User: The target is an Xcc1710-like domain-containing protein from Gammaproteobacteria.

Target sequence: MKLHAEKGSGNYIQSATRDAVLISGTSYTLPVIVSVDRIITGWAPRPIADLKLDDFQMALDLAPEVILLGTGTLHRFASNRLVTTIMSRGVGFEVMANDAACRTYNVLAAEDRRVVAALLLGP

Starting binder, a nanobody, with both chains numbered sequentially as shown: EVQLVESGGGLVQTGDSLRLSCAASGSIDSILLMAWFRQAPGKQRELVARVTSGGRTKYADFAKVRFTISRDTAKQTVYLQMSSLRPEDTAVYYCAVRDDQGQYWGQGTQVTVSS

The predicted pose of the binder on its target:
Amino acid sequence: MKLHAEKGSGNYIQSATRDAVLISGTSYTLPVIVSVDRIITGWAPRPIADLKLDDFQMALDLAPEVILLGTGTLHRFASNRLVTTIMSRGVGFEVMANDAACRTYNVLAAEDRRVVAALLLGP
Amino acid sequence: EVQLVESGGGLVQTGDSLRLSCAASGSIDSILLMAWFRQAPGKQRELVARVTSGGRTKYADFAKVRFTISRDTAKQTVYLQMSSLRPEDTAVYYCAVRDDQGQYWGQGTQVTVSS
Repeated sequence: MKLHAEKGSGNYIQSATRDAVLISGTSYTLPVIVSVDRIITGWAPRPIADLKLDDFQMALDLAPEVILLGTGTLHRFASNRLVTTIMSRGVGFEVMANDAACRTYNVLAAEDRRVVAALLLGP
Repeated sequence: EVQLVESGGGLVQTGDSLRLSCAASGSIDSILLMAWFRQAPGKQRELVARVTSGGRTKYADFAKVRFTISRDTAKQTVYLQMSSLRPEDTAVYYCAVRDDQGQYWGQGTQVTVSS
């Protein structure tokens, strides 16, 4: 158990399994949105096949350059309409399995890019 | 496994300088950044400075003028040059390394600045 969180480090993602994401020493067992200075719990998105723009409003409110949608342990596809709609707002949108999303998030965050990872769980 | 070894701490007087070193070893293929944090007794561990693999630096406000972070990539070593030390700089100084999968910590080196 970590009694003292470090100040100024920014959030980083340590692992993602089928059932949990470990972010800066804390385990999250539900879908989660993370940026360097915010972790949003209570993100209750539709299933990936039914995702719509309003499922990403919380992520968009963080003013990202790019949103990384982590699709769980397997790569899954978001609709072309969703991708086009988010990108029309000048925001990058990349869809990938969680292991790739976590690594990409950590790289971009270390480079001071305004990245947001929206991580689903499961297969 | 990544191992970090800090050195260079000690007891010094107000106004002195110290240079901290941290050598990283083990399975480190893609270091994204190296950093120094400090923790004074009873306080939260806080960032002092960090440097990315591309050489970009960031400093806490208290460190901007008096401290310099630098890196020797060939030796996988990060340094913290501390000048004009003050009693409030007394803390355990920790090295950290971040890669694409996490962040690793050293055991820390004590810096004590007497008046």

None of what follows has been tested at the bench; the structures and the outcomes alike are model-based predictions. Suppose Gly54→Ser were introduced into CDR2 of this starting binder, the current lead. What would happen to its binding?

Model: Probably little change at all, so the current lead stays as it is. Gly54 has no steady contact with the target. Ser54 is modelled making a hydrogen bond to the target's Glu111, at the end of a helix. A small polar side chain suits an acidic neighbor, but one added bond of this kind may be too minor to shift the prediction.

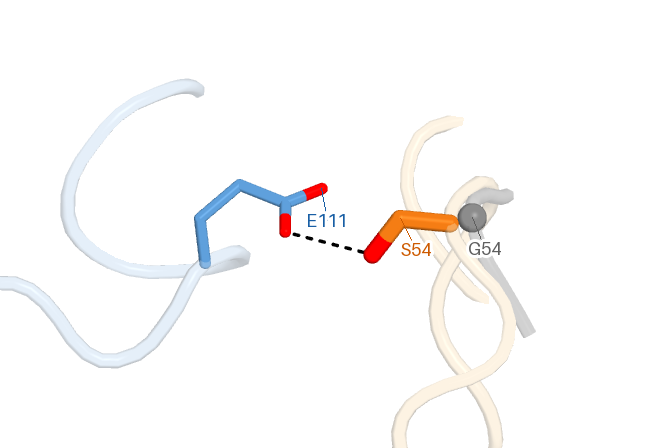
Close-up of Gly54→Ser near the target's Glu111, with the old side chain in gray, the new one in orange and the target in blue. These views use one predicted model apiece and draw its polar contacts as dashes; the text follows the consensus of the predictions, so the two can differ.

User: Would you expect Arg50→Gly + Thr52→Ser + Arg98→Glu to help this binder engage the target?

Model: No, it should hinder engagement, and by a large margin; the lead is unchanged. In the lead, Arg50 in CDR2 forms a salt bridge with the target's Asp112, and Thr52 only grazes Ala110. Arg98 in CDR3 hydrogen-bonds to Ser9, through both its backbone and its side chain, and lies against Tyr12. The altered complex isn't modelled confidently enough to read new contacts. Two positive charges disappear, one replaced by a negative charge, which plausibly costs a good deal, but the three effects can't be separated here.

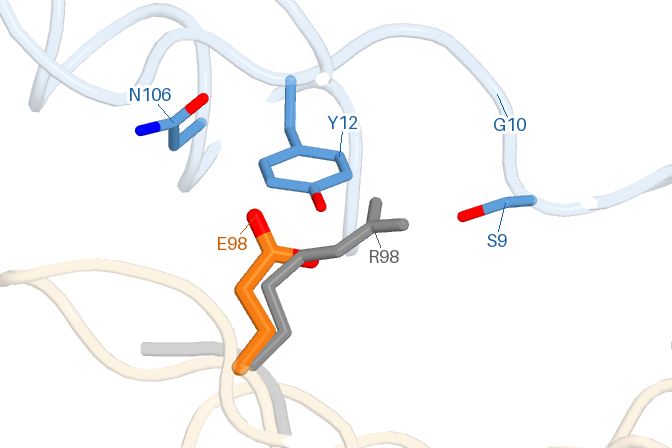
Close-up of Arg98→Glu, laid onto the earlier design's pose, near the target's Ser9, Gly10, Tyr12 and Asn106.

User: Take that CDR3 position alone. Does Arg98→Gln bring about stronger predicted binding than the current lead's?

Model: No, binding is predicted to weaken, and the lead stands. This step isolates Arg98, whose side chain bonds to Ser9 and rests on Tyr12 in the target's loop. Where Gln98 would settle is uncertain in the model. Gln is polar but shorter and uncharged, so it probably can't reproduce Arg's broad, multi-point hydrogen bonding.

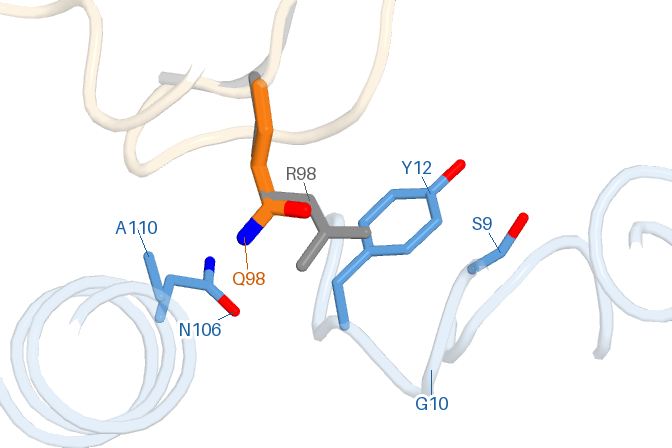
Close-up of Arg98→Gln near the target's Ser9, Gly10, Tyr12, Asn106 and Ala110.

User: Suppose Asp100→Tyr were introduced into CDR3 instead. What would happen to binding?

Model: Little, by the prediction; the lead is kept. Asp100 lies against the target's Arg103, while its backbone hydrogen-bonds to Asn106. Tyr100 keeps both contacts and also touches Val107. The backbone bond doesn't depend on the side chain, which may be why such a different residue is tolerated.

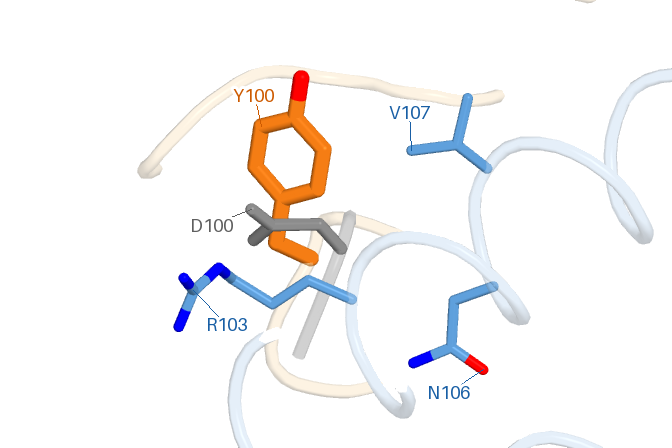
Close-up of Asp100→Tyr near the target's Arg103, Asn106 and Val107.

User: Would you expect Leu32→Ile + Leu33→Phe + Arg98→Gly to help the binder engage the target?

Model: No, engagement should be far worse, and the lead doesn't change. In CDR1, Leu32 nestles against the target's Asn106, Val107 and Ala110, and Leu33 touches Ala110. The model gives no dependable placement for the three new residues. Gly98 has no side chain with which to replace Arg98's contacts, a likely contributor, though the two CDR1 substitutions may also matter.

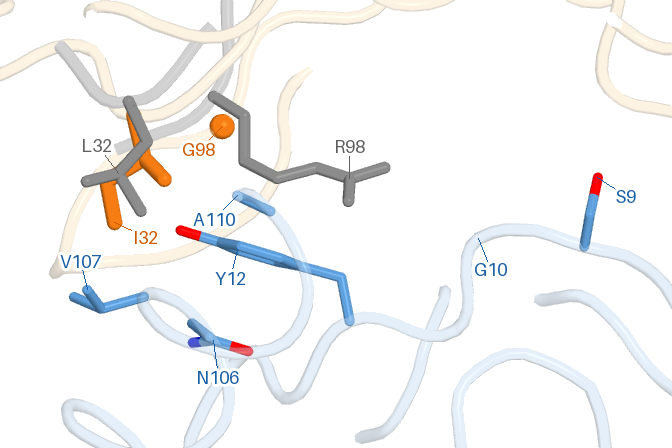
Close-up of Leu32→Ile and Arg98→Gly near the target's Ser9, Gly10, Tyr12, Asn106, Val107 and Ala110.

User: Does Leu33→Tyr, on its own, bring about stronger predicted binding than the current lead's?

Model: No, the prediction is weaker binding, and Leu33 stays. Leu33 makes a greasy contact with Ala110 on the target's helix. Tyr33 is larger and carries a hydroxyl, so it may fit poorly in this version of the interface. That is tentative, since its modelled position is unreliable.

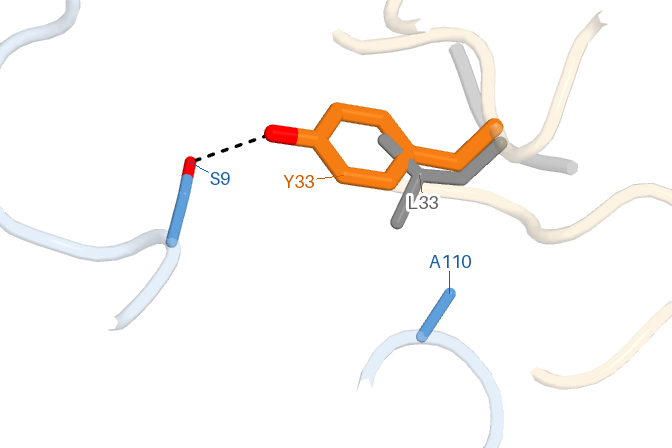
Close-up of Leu33→Tyr near the target's Ser9 and Ala110.

User: Suppose Arg50→Lys + Arg98→Tyr + Asp100→Tyr were introduced together. What would happen to binding?

Model: It would probably weaken severely, so the lead remains. Arg50's salt bridge with Asp112 and Arg98's contacts with Ser9 and Tyr12 are all put at risk, and the model can't settle on a trustworthy arrangement to replace them. Asp100→Tyr made little difference alone, so the trouble more likely lies in the arginine replacements or in the combination. Lys50 keeps the positive charge, but Tyr98 does not.

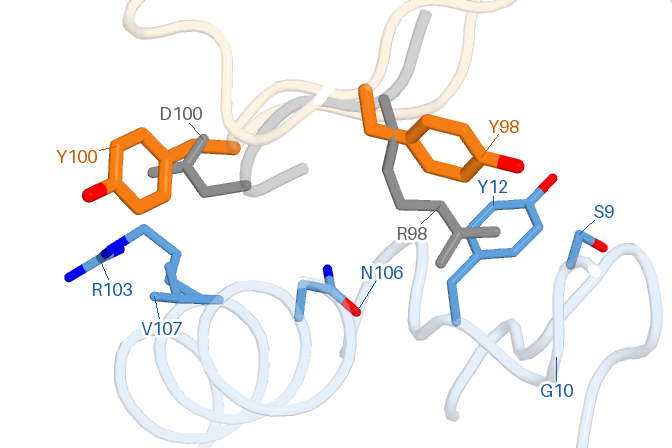
Close-up of Asp100→Tyr and Arg98→Tyr near the target's Ser9, Gly10, Tyr12, Arg103, Asn106 and Val107.

User: Would you expect Ser53→Lys + Asp100→Glu + Gln101→Trp to help this binder engage the target?

Model: Yes, it should help, and this triple variant becomes the current lead. Lys53, like Ser53, has no steady target contact. Glu100 keeps Asp100's contact with Arg103 and its backbone bond to Asn106. Gln101 had only fleeting contacts, whereas Trp101 lies against Arg103. Elsewhere, the binder's Arg56 gains a hydrogen bond to Glu111's backbone. Trp's broad aromatic surface may suit Arg103, but the gain belongs to the set, not to any one substitution.

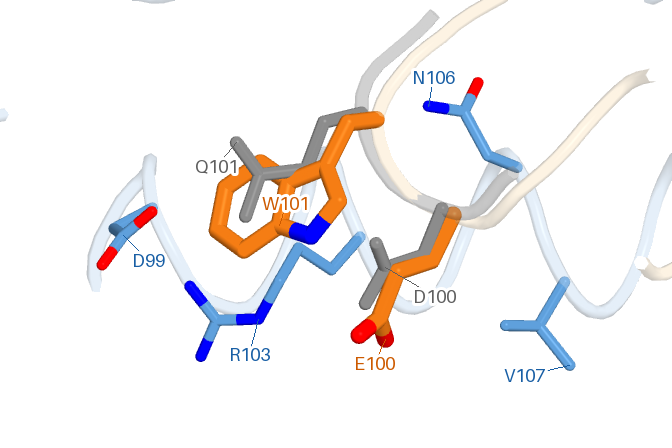
Close-up of Asp100→Glu and Gln101→Trp near the target's Asp99, Arg103, Asn106 and Val107.

User: Does Arg50→His + Arg56→Gln + Trp101→Gln bring about stronger predicted binding than this new lead's?

Model: No, binding is predicted to be much weaker, and the lead holds. Arg50 pairs with Asp112; Arg56 forms salt bridges with Glu111 and Asp112 and bonds to Glu111's backbone; Trp101 covers part of Arg103. No replacement contacts can be read with confidence. Taking positive charge away from an acidic patch is a plausible cause, but the return of Gln101 is mixed in with it.

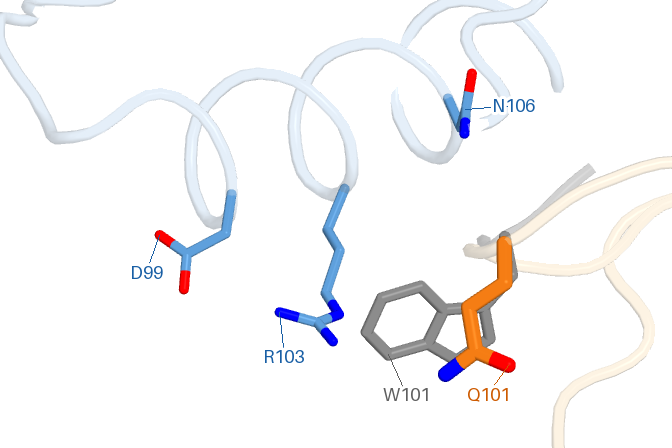
Close-up of Trp101→Gln near the target's Asp99, Arg103 and Asn106.

User: Suppose only Thr52→Ser were introduced into CDR2. What would happen to binding?

Model: Probably next to nothing, and the lead stays put. Thr52 has only a glancing contact with Ala110. Ser52 is modelled hydrogen-bonding to Glu111, while Leu32 touches Asn106 and Gly54's backbone bonds to Glu111. Thr and Ser carry the same hydroxyl group, so a small effect is unsurprising.

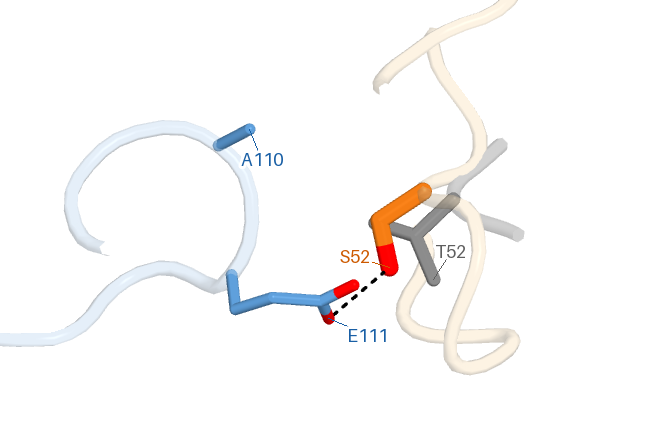
Close-up of Thr52→Ser near the target's Ala110 and Glu111.

User: Gly54→Ser was tried on the starting binder. Would you expect it to help the current lead engage the target?

Model: No, engagement seems unaffected here too, and Gly54 is retained. Again, a residue without a steady contact is replaced by one that hydrogen-bonds to Glu111. As before, the polar match looks reasonable, but probably adds too little by itself.

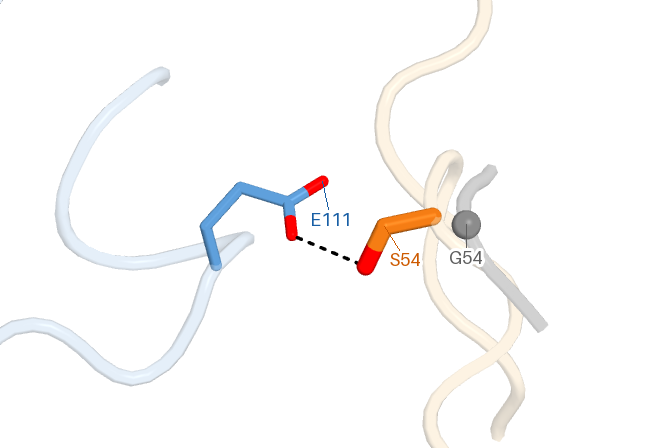
Close-up of Gly54→Ser near the target's Glu111, in the lead that carries Trp101.

User: Does combining them with a third CDR2 substitution, as Thr52→Ser + Gly54→Ser + Lys58→Arg, bring about stronger predicted binding?

Model: Yes, stronger binding is predicted, and all three are carried forward in the new lead. Ser52 and Ser54 both hydrogen-bond to Glu111, Ser54 through its backbone as well. Lys58 had no steady contact, while Arg58 forms a salt bridge with Asp112, a natural pairing of opposite charges. Leu32 also touches Asn106, and Arg50 bonds to Ala109's backbone. The two serines did little singly, so Arg58 may matter most, but it isn't tested alone, and the three may work together.

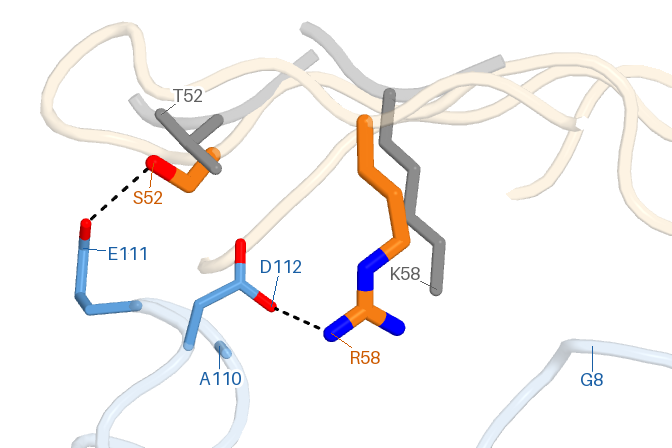
Close-up of Thr52→Ser and Lys58→Arg near the target's Gly8, Ala110, Glu111 and Asp112.

User: Suppose Gly102→Phe were introduced into CDR3. What would happen to binding?

Model: It would likely improve, and Phe102 joins the lead. The surprise is that Phe102 itself has no steady target contact; Gly102 merely brushed Tyr12. The visible gain is next door, where Trp101 now also reaches Ile13, Gln14 and Ser15. Arg98 loses its bond to Ser9's backbone. Replacing flexible Gly with bulky Phe may steady the loop in a shape that favors Trp101.

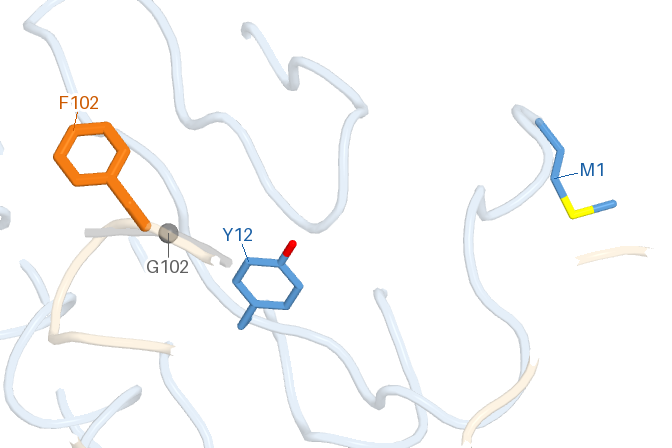
Close-up of Gly102→Phe near the target's Met1 and Tyr12.

User: Leu33→Tyr was tried on the starting binder. Would you expect it to help the current lead engage the target?

Model: Yes, it should help this time, and Tyr33 enters the lead. Leu33 touched only Ala110; Tyr33 touches both Ala110 and Tyr12, and the binder's Arg50 gains a hydrogen bond to Tyr12. In exchange, Glu46 loses its contact with Lys7, and Arg98 its hydrogen bond to Ser9. An aromatic side chain is a sensible partner for Tyr12. The same substitution was predicted to hurt the starting binder, so its value depends on its surroundings, though which intervening change makes the difference isn't known.

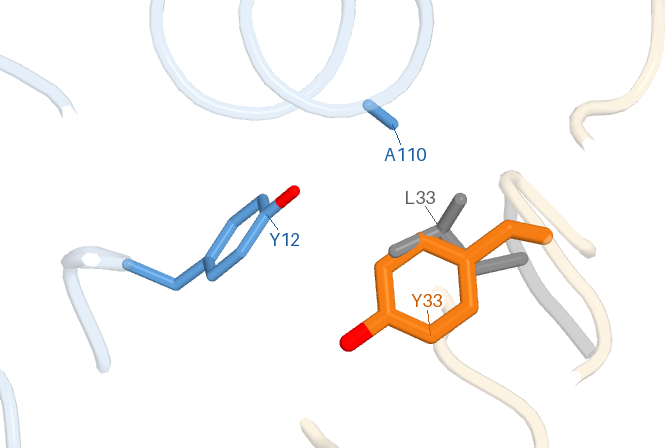
Close-up of Leu33→Tyr near the target's Tyr12 and Ala110, in the lead that carries Phe102.

User: Does Arg56→Lys bring about stronger predicted binding than the current lead's?

Model: No, binding is predicted to weaken, so Arg56 stays. Lys56 keeps the hydrogen bond to Glu111's backbone and even touches Asp112, so its own contacts don't explain the loss. The damage shows nearby: Tyr33 and Arg50 both let go of Tyr12, and Phe37 loses Ser9. Lys keeps the charge but not Arg's wider hydrogen-bonding group, which may help hold this region in order.

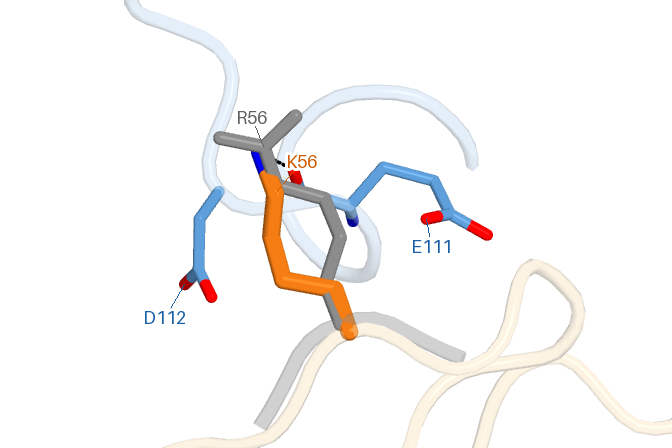
Close-up of Arg56→Lys near the target's Glu111 and Asp112.

User: Suppose Arg56→Tyr were introduced at the same position. What would happen to binding?

Model: It would probably weaken as well, leaving the lead unchanged. Tyr56 touches Asp112 but gives up the bond to Glu111's backbone, and Tyr33 and Arg50 again lose Tyr12. Tyr is uncharged beside two acidic residues, but since Lys also falls short, charge can't be the whole story. Arg's particular combination of charge, length and hydrogen bonding seems to count.

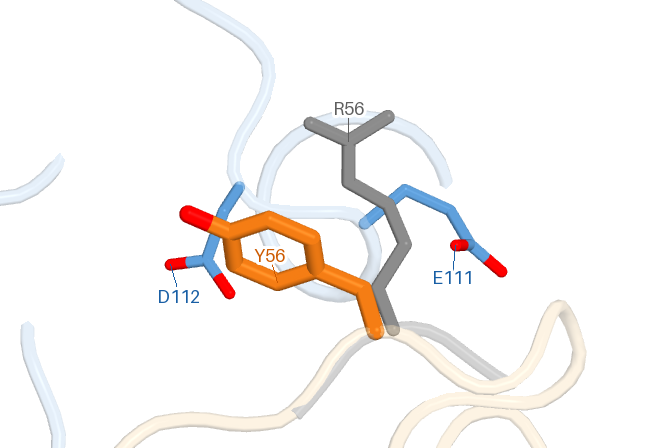
Close-up of Arg56→Tyr near the target's Glu111 and Asp112.

User: Would you expect Arg98→Lys, which preserves the positive charge, to help this binder engage the target?

Model: No, it should hinder engagement badly, and the lead keeps Arg98. Both residues lie against Tyr12, yet with Lys98 the Tyr12 contacts of Tyr33 and Arg50 vanish. Arg's flat, charged end group may suit an aromatic ring better than Lys's single amine. Even so, the contacts don't fully account for so large a drop.

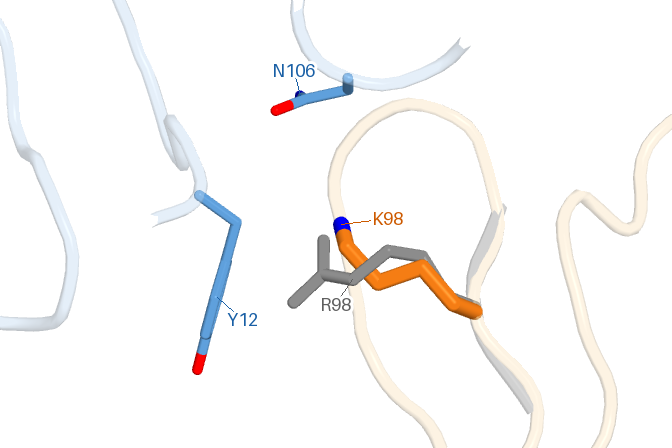
Close-up of Arg98→Lys near the target's Tyr12 and Asn106.

User: Does Trp101→Tyr, exchanging one aromatic residue for another, bring about stronger predicted binding than the current lead's?

Model: No, binding is predicted to be far weaker, and Trp101 is retained. Trp101 touches Ile13, Gln14, Ser15, Asp99, Cys102 and Arg103. Tyr101 keeps only Arg103. Tyr is aromatic too, but its smaller ring probably can't cover the same ground.

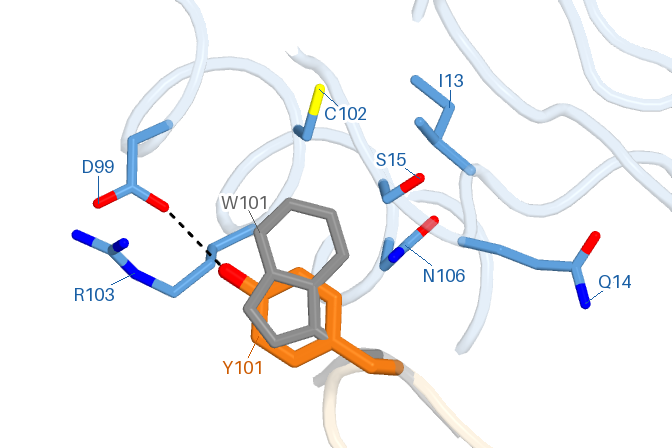
Close-up of Trp101→Tyr near the target's Ile13, Gln14, Ser15, Asp99, Cys102, Arg103 and Asn106.

User: Which design is the overall best, then?

Model: The one that took on Tyr33, predicted to bind far better than the starting binder. It combines Leu33→Tyr, Thr52→Ser, Ser53→Lys, Gly54→Ser, Lys58→Arg, Asp100→Glu, Gln101→Trp and Gly102→Phe.

Final binder sequence: EVQLVESGGGLVQTGDSLRLSCAASGSIDSILYMAWFRQAPGKQRELVARVSKSGRTRYADFAKVRFTISRDTAKQTVYLQMSSLRPEDTAVYYCAVRDEWFQYWGQGTQVTVSS

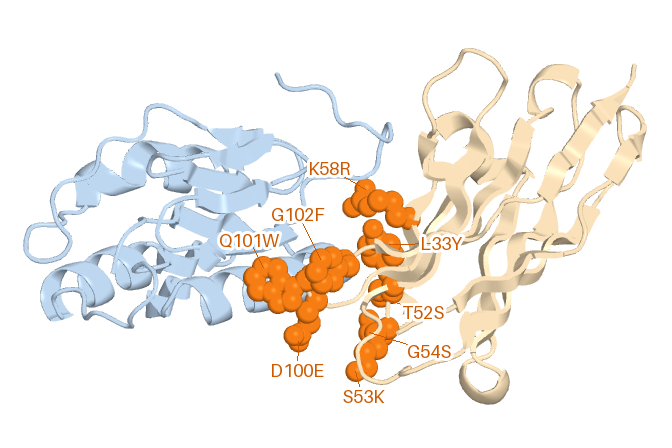
The whole final complex, with the target in pale blue, the binder in pale orange and the side chains that differ from the start shown as orange spheres.

User: What does this target want from a binder?

Model: The predictions favor three things.

First, a large aromatic residue at 101. Trp spans the target's Ile13 to Ser15 stretch and the helix around Arg103, and Tyr is too small a substitute. Phe102 seems to support it indirectly.

Second, arginine, not just positive charge, at 98 and 56. At 98, Gln and Lys each fail alone, and Glu, Gly and Tyr appear only in combinations that fare far worse. At 56, Lys and Tyr both weaken the prediction. Arg50 and Arg58 pair with Asp112 and look valuable, but neither is isolated: replacements at 50 come only in failing groups, and Arg58 arrives with two serines. Those serines, at 52 and 54, suit Glu111 but add little singly.

Third, a fitted surface around Tyr12 and Ala110. Tyr33 serves it in the later design, though not in the starting one, so this position is worth revisiting as its neighbors change. Leu32 also lies against the helix, but its replacement is tried only alongside others. Position 100 is more forgiving, since its backbone makes the bond to Asn106: Tyr is neutral there, and Glu is carried in a successful set.

Framework residues Gln44, Arg45 and Leu47 hold the target's loop from His4 to Gly8, partly through backbone bonds. They are never varied, so their importance is inferred from contacts alone.

What to avoid is trading away the arginines at 98 and 56, shrinking Trp101, or assuming that a substitution's effect in one background will hold in another.